The target is a YbaB/EbfC family DNA-binding protein from Actinoplanes. Its site is largely helical, with nonpolar side chains lying among charged residues and neighboring loops.

Target sequence: MRENVTKLPRIRVDDVVAALGPDLRPGADQVGVDDAGLVRVRVTAGGGVSAVEIAGRFAGVDALAAAILGAYRQALLKRMAARLVGGAGPDPAPPRDDAPGLTDERWLDWVRDALDRADRQLTAMGRARPAAEEITGPDRFVRVRVAGGVVTDVFIDAPRAAERSPDAVAADARSALDQAAHT

The starting design is a 66-residue, three-helix minibinder: MSKFTKAMVEAFKAFLPGEGSSPEVLKKVTENLQKGVKEPPSEEAMEMLKQMIEVLKEELEKIKKQ

Predicted complex (target, then binder):
Amino acid sequence: MRENVTKLPRIRVDDVVAALGPDLRPGADQVGVDDAGLVRVRVTAGGGVSAVEIAGRFAGVDALAAAILGAYRQALLKRMAARLVGGAGPDPAPPRDDAPGLTDERWLDWVRDALDRADRQLTAMGRARPAAEEITGPDRFVRVRVAGGVVTDVFIDAPRAAERSPDAVAADARSALDQAAHT
Amino acid sequence: MSKFTKAMVEAFKAFLPGEGSSPEVLKKVTENLQKGVKEPPSEEAMEMLKQMIEVLKEELEKIKKQ
């Protein structure tokens, strides 16, 4: 049933378009799902993590950790896409540059310049090498690695998690990811 | 580029032709992109954003040819 290894979870392109097109509100929570559809992570508009749900079994803690990270990353990507396509809404932060209106012939040049500036900024960010740090959940089941404000890894302590319910691991993951978002 | 990021870019491409080589959409997405780039993106998010920039540049060229 699931697509091959080269594709993300059982989400088809049409499903992604449907999820993004009708409800692109940057203020909405976004839910990410892992490849197997067994882990869900909810991210708020502010970027924090409000829920982690584990609804199935995994072969081991490494598979579960990868699923949590995958679901979290999907939620963050949905959040970014919603802000990009759906607009910031009535966000009070005005743009720094005056954008010409569509009746102003300069608007095409403005778009080209803005896209070039964005491209250069992304390239500069990609050259940065921020230091990594580690955040441990309060129950010490889950640790997350953060570099430059970005979660790069999730780890689950197999001995500590071995006799715990999935809900306990999920709660610790939620807290660790939420702490990472607020650092 | 991850499988999800590729799917998102493909959905973005499908979204733009369906909604229009519309100047309004192109301009709005460009404005939002400038705001979004100011936040620190992950490597995957940066890859997605760069691909989306290329899609927007292609759309810009289509509008200029009209």

All structures and effects on binding here are computed estimates, untested by experiment. Each variant is made from and compared with the template, the best design so far.

How does binding shift, if at all, with M48E?

Prediction: It shifts sharply downward. Met48, in binder helix 3, rests against target Leu77 and Met80. With glutamate, the binder cannot be placed reliably, probably because a charge suits this nonpolar patch poorly. Met48 stays.

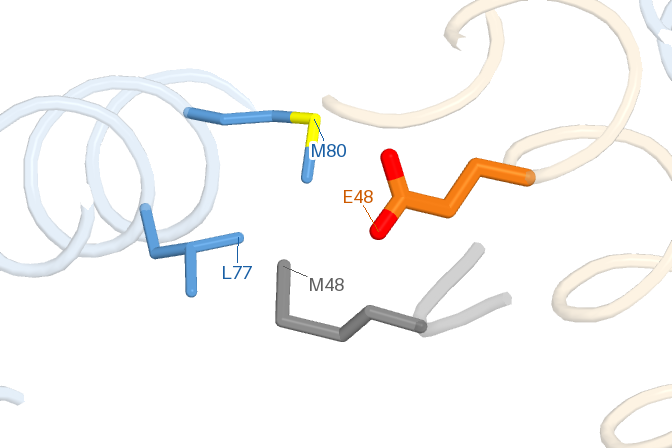
M48E laid onto the template's pose, with the old side chain gray, the new one orange, and target Leu77 and Met80 blue. In every panel, a dashed line is a polar contact in that particular model; the text counts only contacts that most of the models share.

Is the interaction likely to be reinforced by K28R+L60F?

Prediction: No, likely undermined. In binder helix 2, position 28 trades a glancing contact with target Gly87 for one with Arg96. In helix 3, Phe60 meets target Leu108, Val111 and Arg112 as leucine does, but the binder shifts. The ring may fit awkwardly, though neither change is tested alone. Both are dropped.

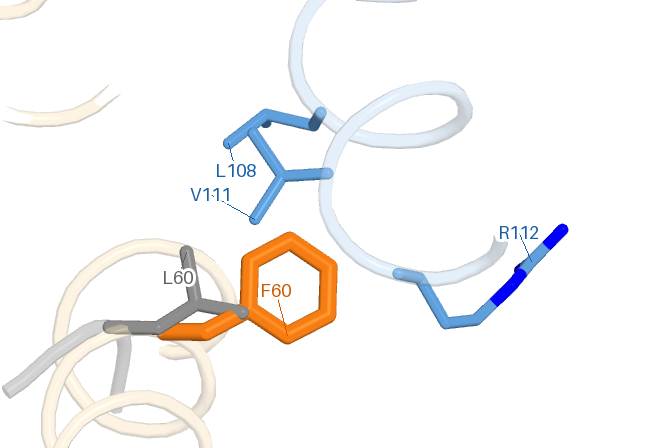
L60F beside target Leu108, Val111 and Arg112.

In which direction does K3E push binding?

Prediction: Nowhere; it stays about level. Neither side chain at this binder helix 1 position touches the target consistently, which may explain why reversing the charge matters little. Lys3 remains.

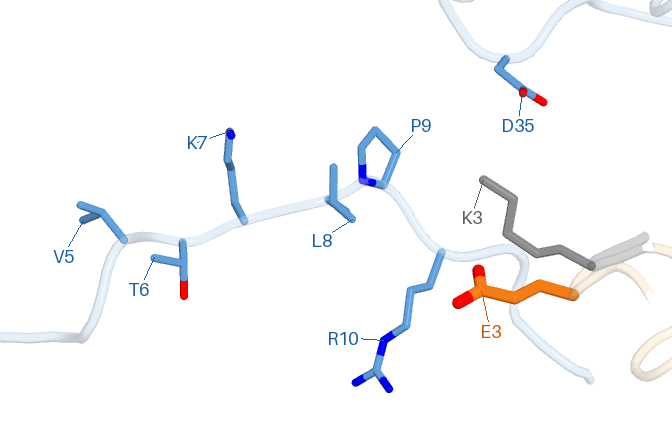
K3E with target residues Val5 through Arg10 and Asp35.

Does binding shift with E31Y+L49I?

Prediction: It shifts downward. Glu31 in binder helix 2 lies against target Trp110, whereas tyrosine only grazes it, Pro94 and Arg96. In helix 3, Ile49 keeps leucine's contact with target Leu122 but loses Met80. Looser packing at either position could be responsible, and neither change is kept.

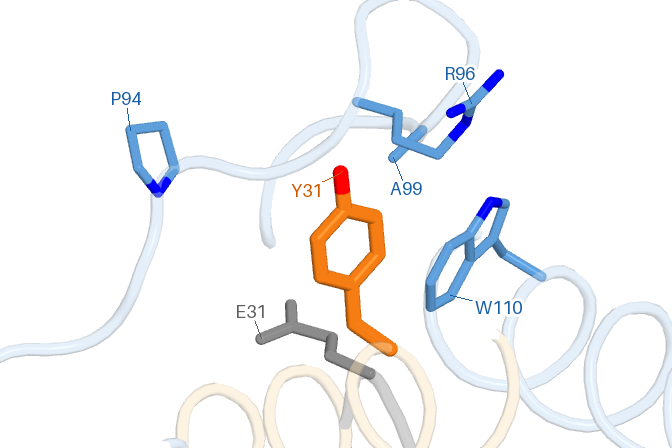
E31Y near target Pro94, Arg96, Ala99 and Trp110.

Is L33E likely to reinforce the interaction?

Prediction: No, it likely undermines it severely. Leu33, in binder helix 2, nestles against target Leu84 and Ala118. The glutamate variant has no dependable bound arrangement, plausibly because burying a charge between nonpolar residues is costly. Leu33 stays.

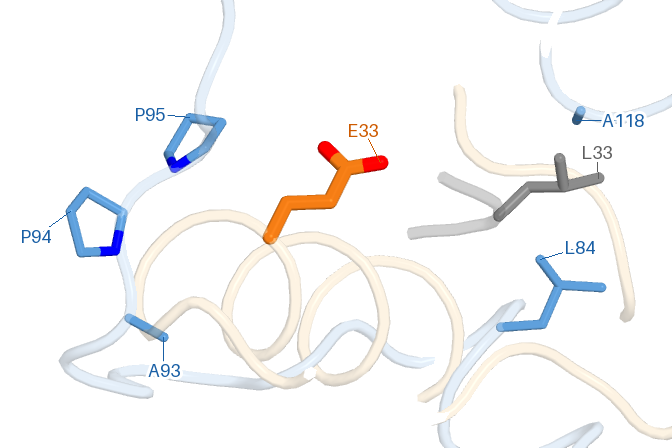
L33E laid onto the template's pose, with target Leu84 and Ala118.

Which way does K27I push binding?

Prediction: Strongly upward. Lys27, in binder helix 2, hydrogen-bonds to the backbone of target Pro100 and touches Leu102. Isoleucine instead settles against target Trp107 and Trp110. Covering these broad rings with a nonpolar side chain seems to outweigh the lost hydrogen bond, although contacts elsewhere also rearrange. This variant becomes the template.

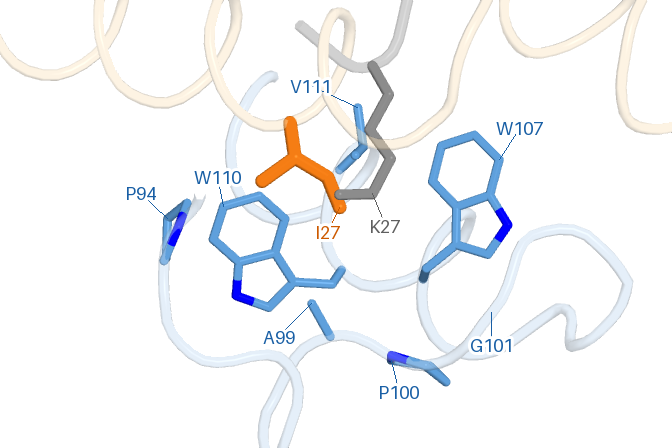
K27I with target Pro100, Trp107 and Trp110.

What shift in binding, if any, comes with I53K+L60Y?

Prediction: A downward one. In binder helix 3, Lys53 gives up isoleucine's contact with target Ala118 and forms a salt bridge to Asp119. Tyr60 keeps leucine's partners, but binder Thr30 loses target Val111, and binder Lys57 loses its bridge to target Asp116. The new charge pair apparently cannot offset the losses. Neither change is kept.

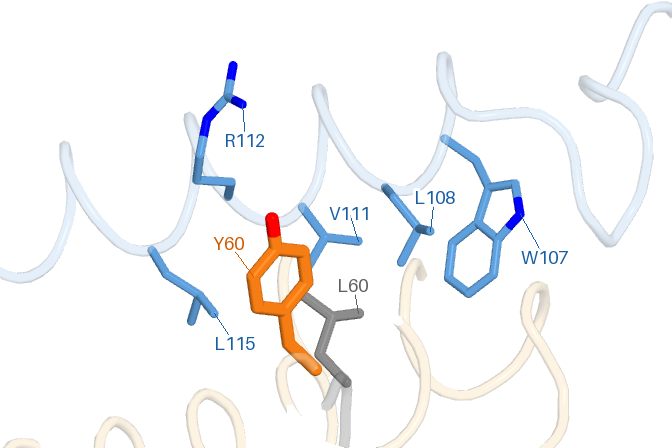
L60Y among target Trp107, Leu108, Val111, Arg112 and Leu115.

Is the interaction likely to be reinforced by L60Y alone?

Prediction: No, likely undermined. Binder Tyr60 still reaches target Leu108 and Arg112, but both it and binder Thr30 lose target Val111, suggesting that the ring is too bulky to seat as leucine does. Tyrosine alone thus carries a predicted cost, leaving the effect of I53K unresolved. Leu60 remains.

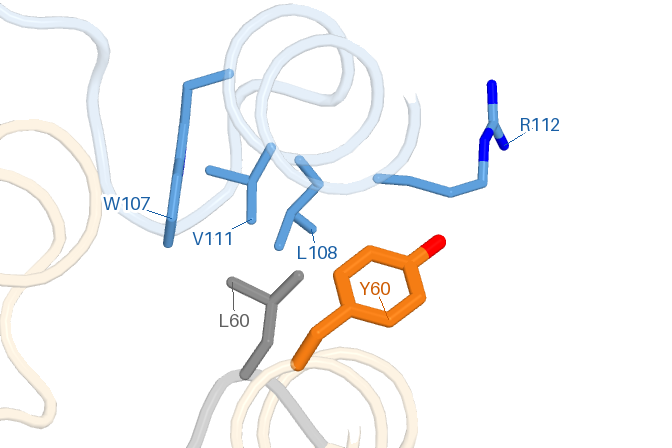
L60Y beside target Trp107, Leu108, Val111 and Arg112.

In which direction does L26A push binding?

Prediction: Steeply downward. Alanine in binder helix 2 touches target Trp107 as leucine does, but the binder moves. Its Phe4, Met8 and Thr30 lose target Lys78, Leu20 and Val111, respectively, while its Lys64 gains a salt bridge to target Asp109. Leucine's bulk may brace the whole arrangement. Leu26 stays.

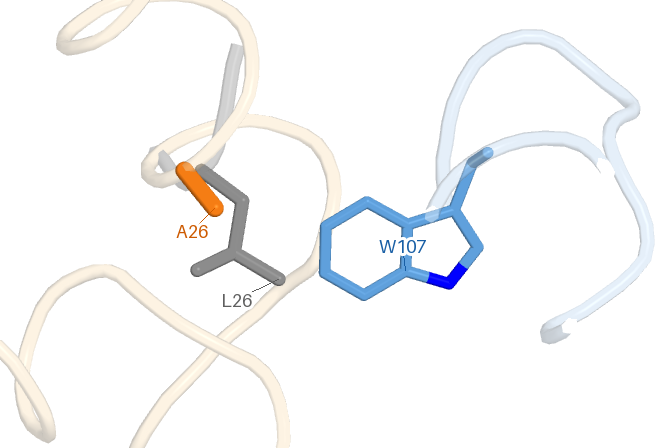
L26A next to target Trp107.

How does binding shift, if at all, with P40A+I63L?

Prediction: It doesn't shift appreciably. Pro40, in a binder loop, lies against target Gly148 and Gly149, while alanine merely brushes Met125 and Val150. In helix 3, Leu63 keeps isoleucine's contact with target Leu108 but loses Trp107. The lost contacts may contribute little. The template is unchanged.

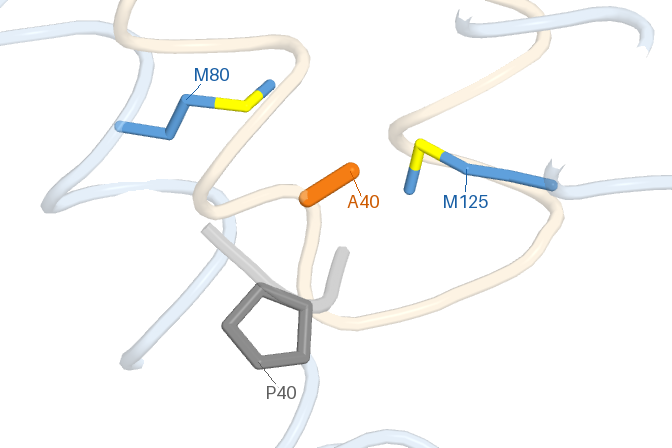
P40A near target Met80 and Met125, with the template laid onto the variant's pose.

Is F4E+L60Y likely to reinforce the interaction?

Prediction: No, it likely undermines it. Phe4, in binder helix 1, covers target Gln74, Leu77 and Lys78, whereas glutamate only skims the first two. Binder Tyr60 again misses target Val111. Since L60Y is unfavorable by itself, the share due to F4E is unclear. Both are dropped.

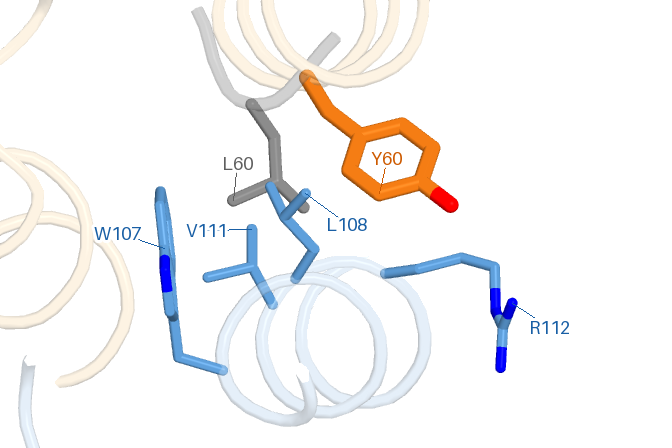
L60Y with target Trp107, Leu108, Val111 and Arg112.

Which way does M8L+K57R push binding?

Prediction: Upward. In binder helix 1, Leu8 keeps methionine's contact with target Leu20 and exchanges Ala81 for Leu77. In helix 3, Lys57 touches target Leu115 and pairs with Asp116, whereas arginine bridges both Asp116 and Asp119. Its broad charged group seems suited to these neighboring acids, though either change could supply the gain. Both enter the template.

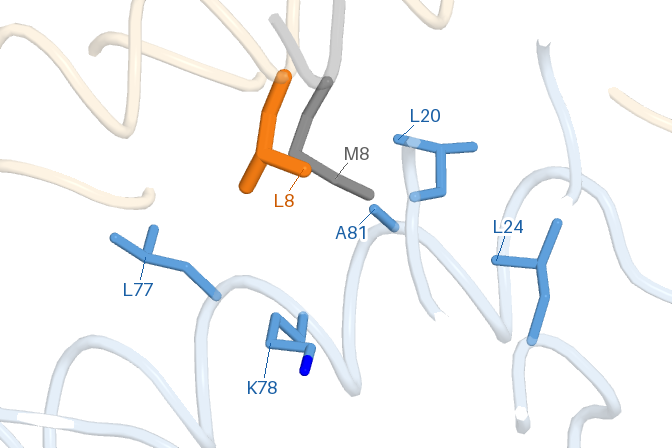
M8L among target Leu20, Leu24, Leu77, Lys78 and Ala81.

Does binding shift with F4I?

Prediction: It stays about the same. Isoleucine in binder helix 1 retains target Gln74 but lacks phenylalanine's contacts with Leu77 and Lys78, so an aromatic ring appears dispensable here. The template keeps Phe4.

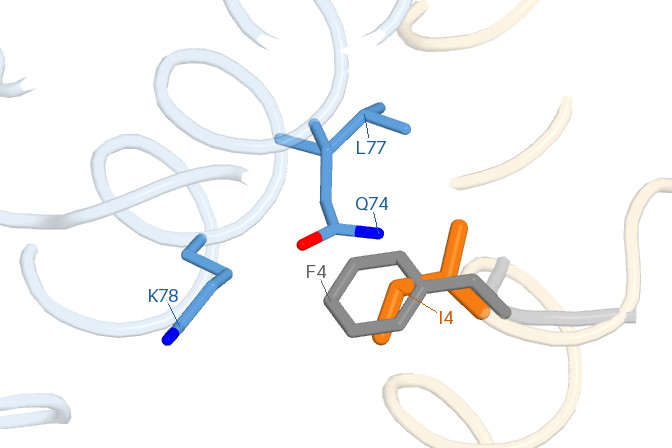
F4I beside target Gln74, Leu77 and Lys78.

Is the interaction likely to be reinforced by L60N?

Prediction: No, likely greatly undermined. Binder Leu60 fits against target Leu108, Val111 and Arg112, and with asparagine no trustworthy placement emerges. Asparagine is similar in size but polar. Together with the aromatic variants, this suggests that the patch needs both moderate size and nonpolar character. Leu60 stays.

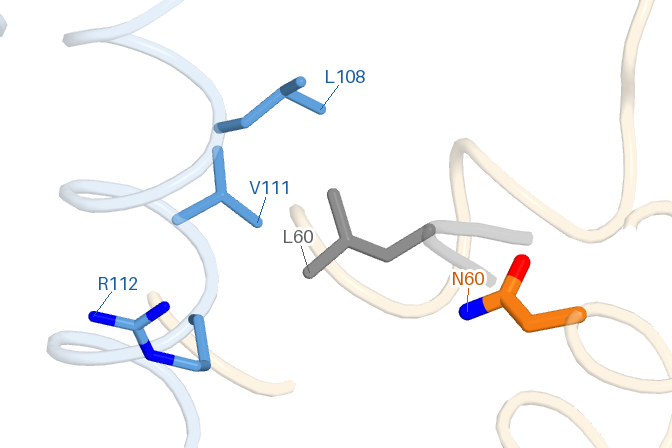
L60N laid onto the template's pose, with target Leu108, Val111 and Arg112.

In which direction does E24Y+I53V push binding?

Prediction: Far downward. Glu24 in binder helix 2 hardly reaches target Leu102, while tyrosine lies against Pro92, Pro94 and Pro95. In helix 3, the shorter Val53 keeps target Leu115 but loses Ala118 and Asp119, and binder Leu33 also loses Ala118. Thinner packing there may be the cause, but the tyrosine could contribute too. Neither change is kept.

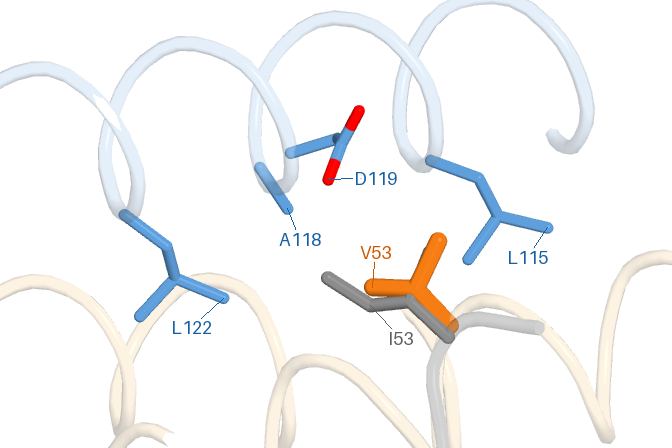
I53V with target Leu115, Ala118, Asp119 and Leu122.

What shift in binding, if any, comes with L8K+N32K?

Prediction: A large downward one. Leu8 in binder helix 1 sits against target Leu20 and Leu77, while Asn32 in helix 2 hydrogen-bonds to the backbone of target Arg83, Leu84 and Gly86. With both lysines, the binder's position is uncertain. A charge in a nonpolar patch, disrupted hydrogen bonds, or both could explain this. The template stands.

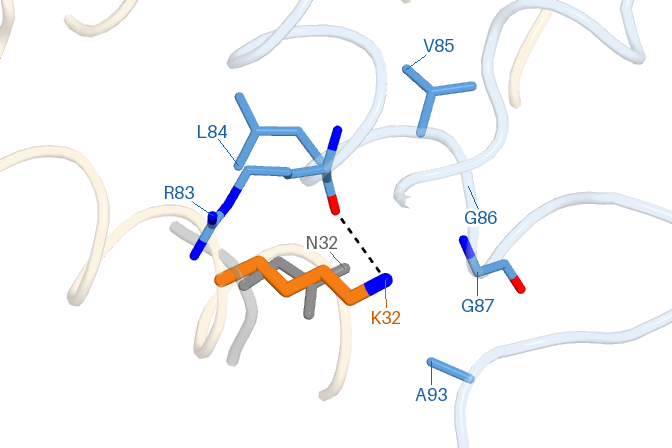
N32K near target residues Arg83 through Gly87.

The best design overall carries M8L+K27I+K57R and is predicted to bind far better than the starting design.

Final sequence: MSKFTKALVEAFKAFLPGEGSSPEVLIKVTENLQKGVKEPPSEEAMEMLKQMIEVLREELEKIKKQ

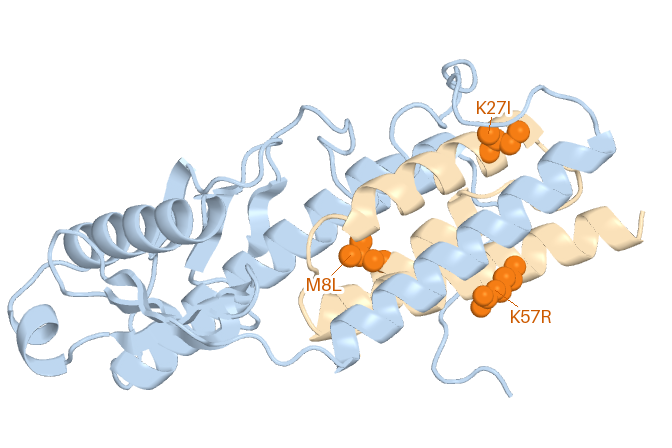
The final complex, with the target pale blue, the binder pale orange and the side chains changed by M8L+K27I+K57R as orange spheres.

The predictions favor a binder that covers this target's nonpolar patches with well-fitted nonpolar side chains. The clearest support is for binder Leu26 and Ile27 against target Trp107, binder Leu33 against target Leu84 and Ala118, binder Met48 against target Leu77 and Met80, and binder Leu60 against target Leu108 and Val111.

Paired changes give less certain support for binder Leu8, Leu49 and Ile53 as nonpolar contacts, Asn32 for hydrogen bonds to the target backbone, and Arg57 for salt bridges to target Asp116 and Asp119. Binder positions 3, 4, 40 and 63 tolerate at least some substitution. The predictions disfavor a negative charge at binder position 33 or 48, shrinking Leu26 to alanine, and replacing Leu60 with a polar or aromatic residue.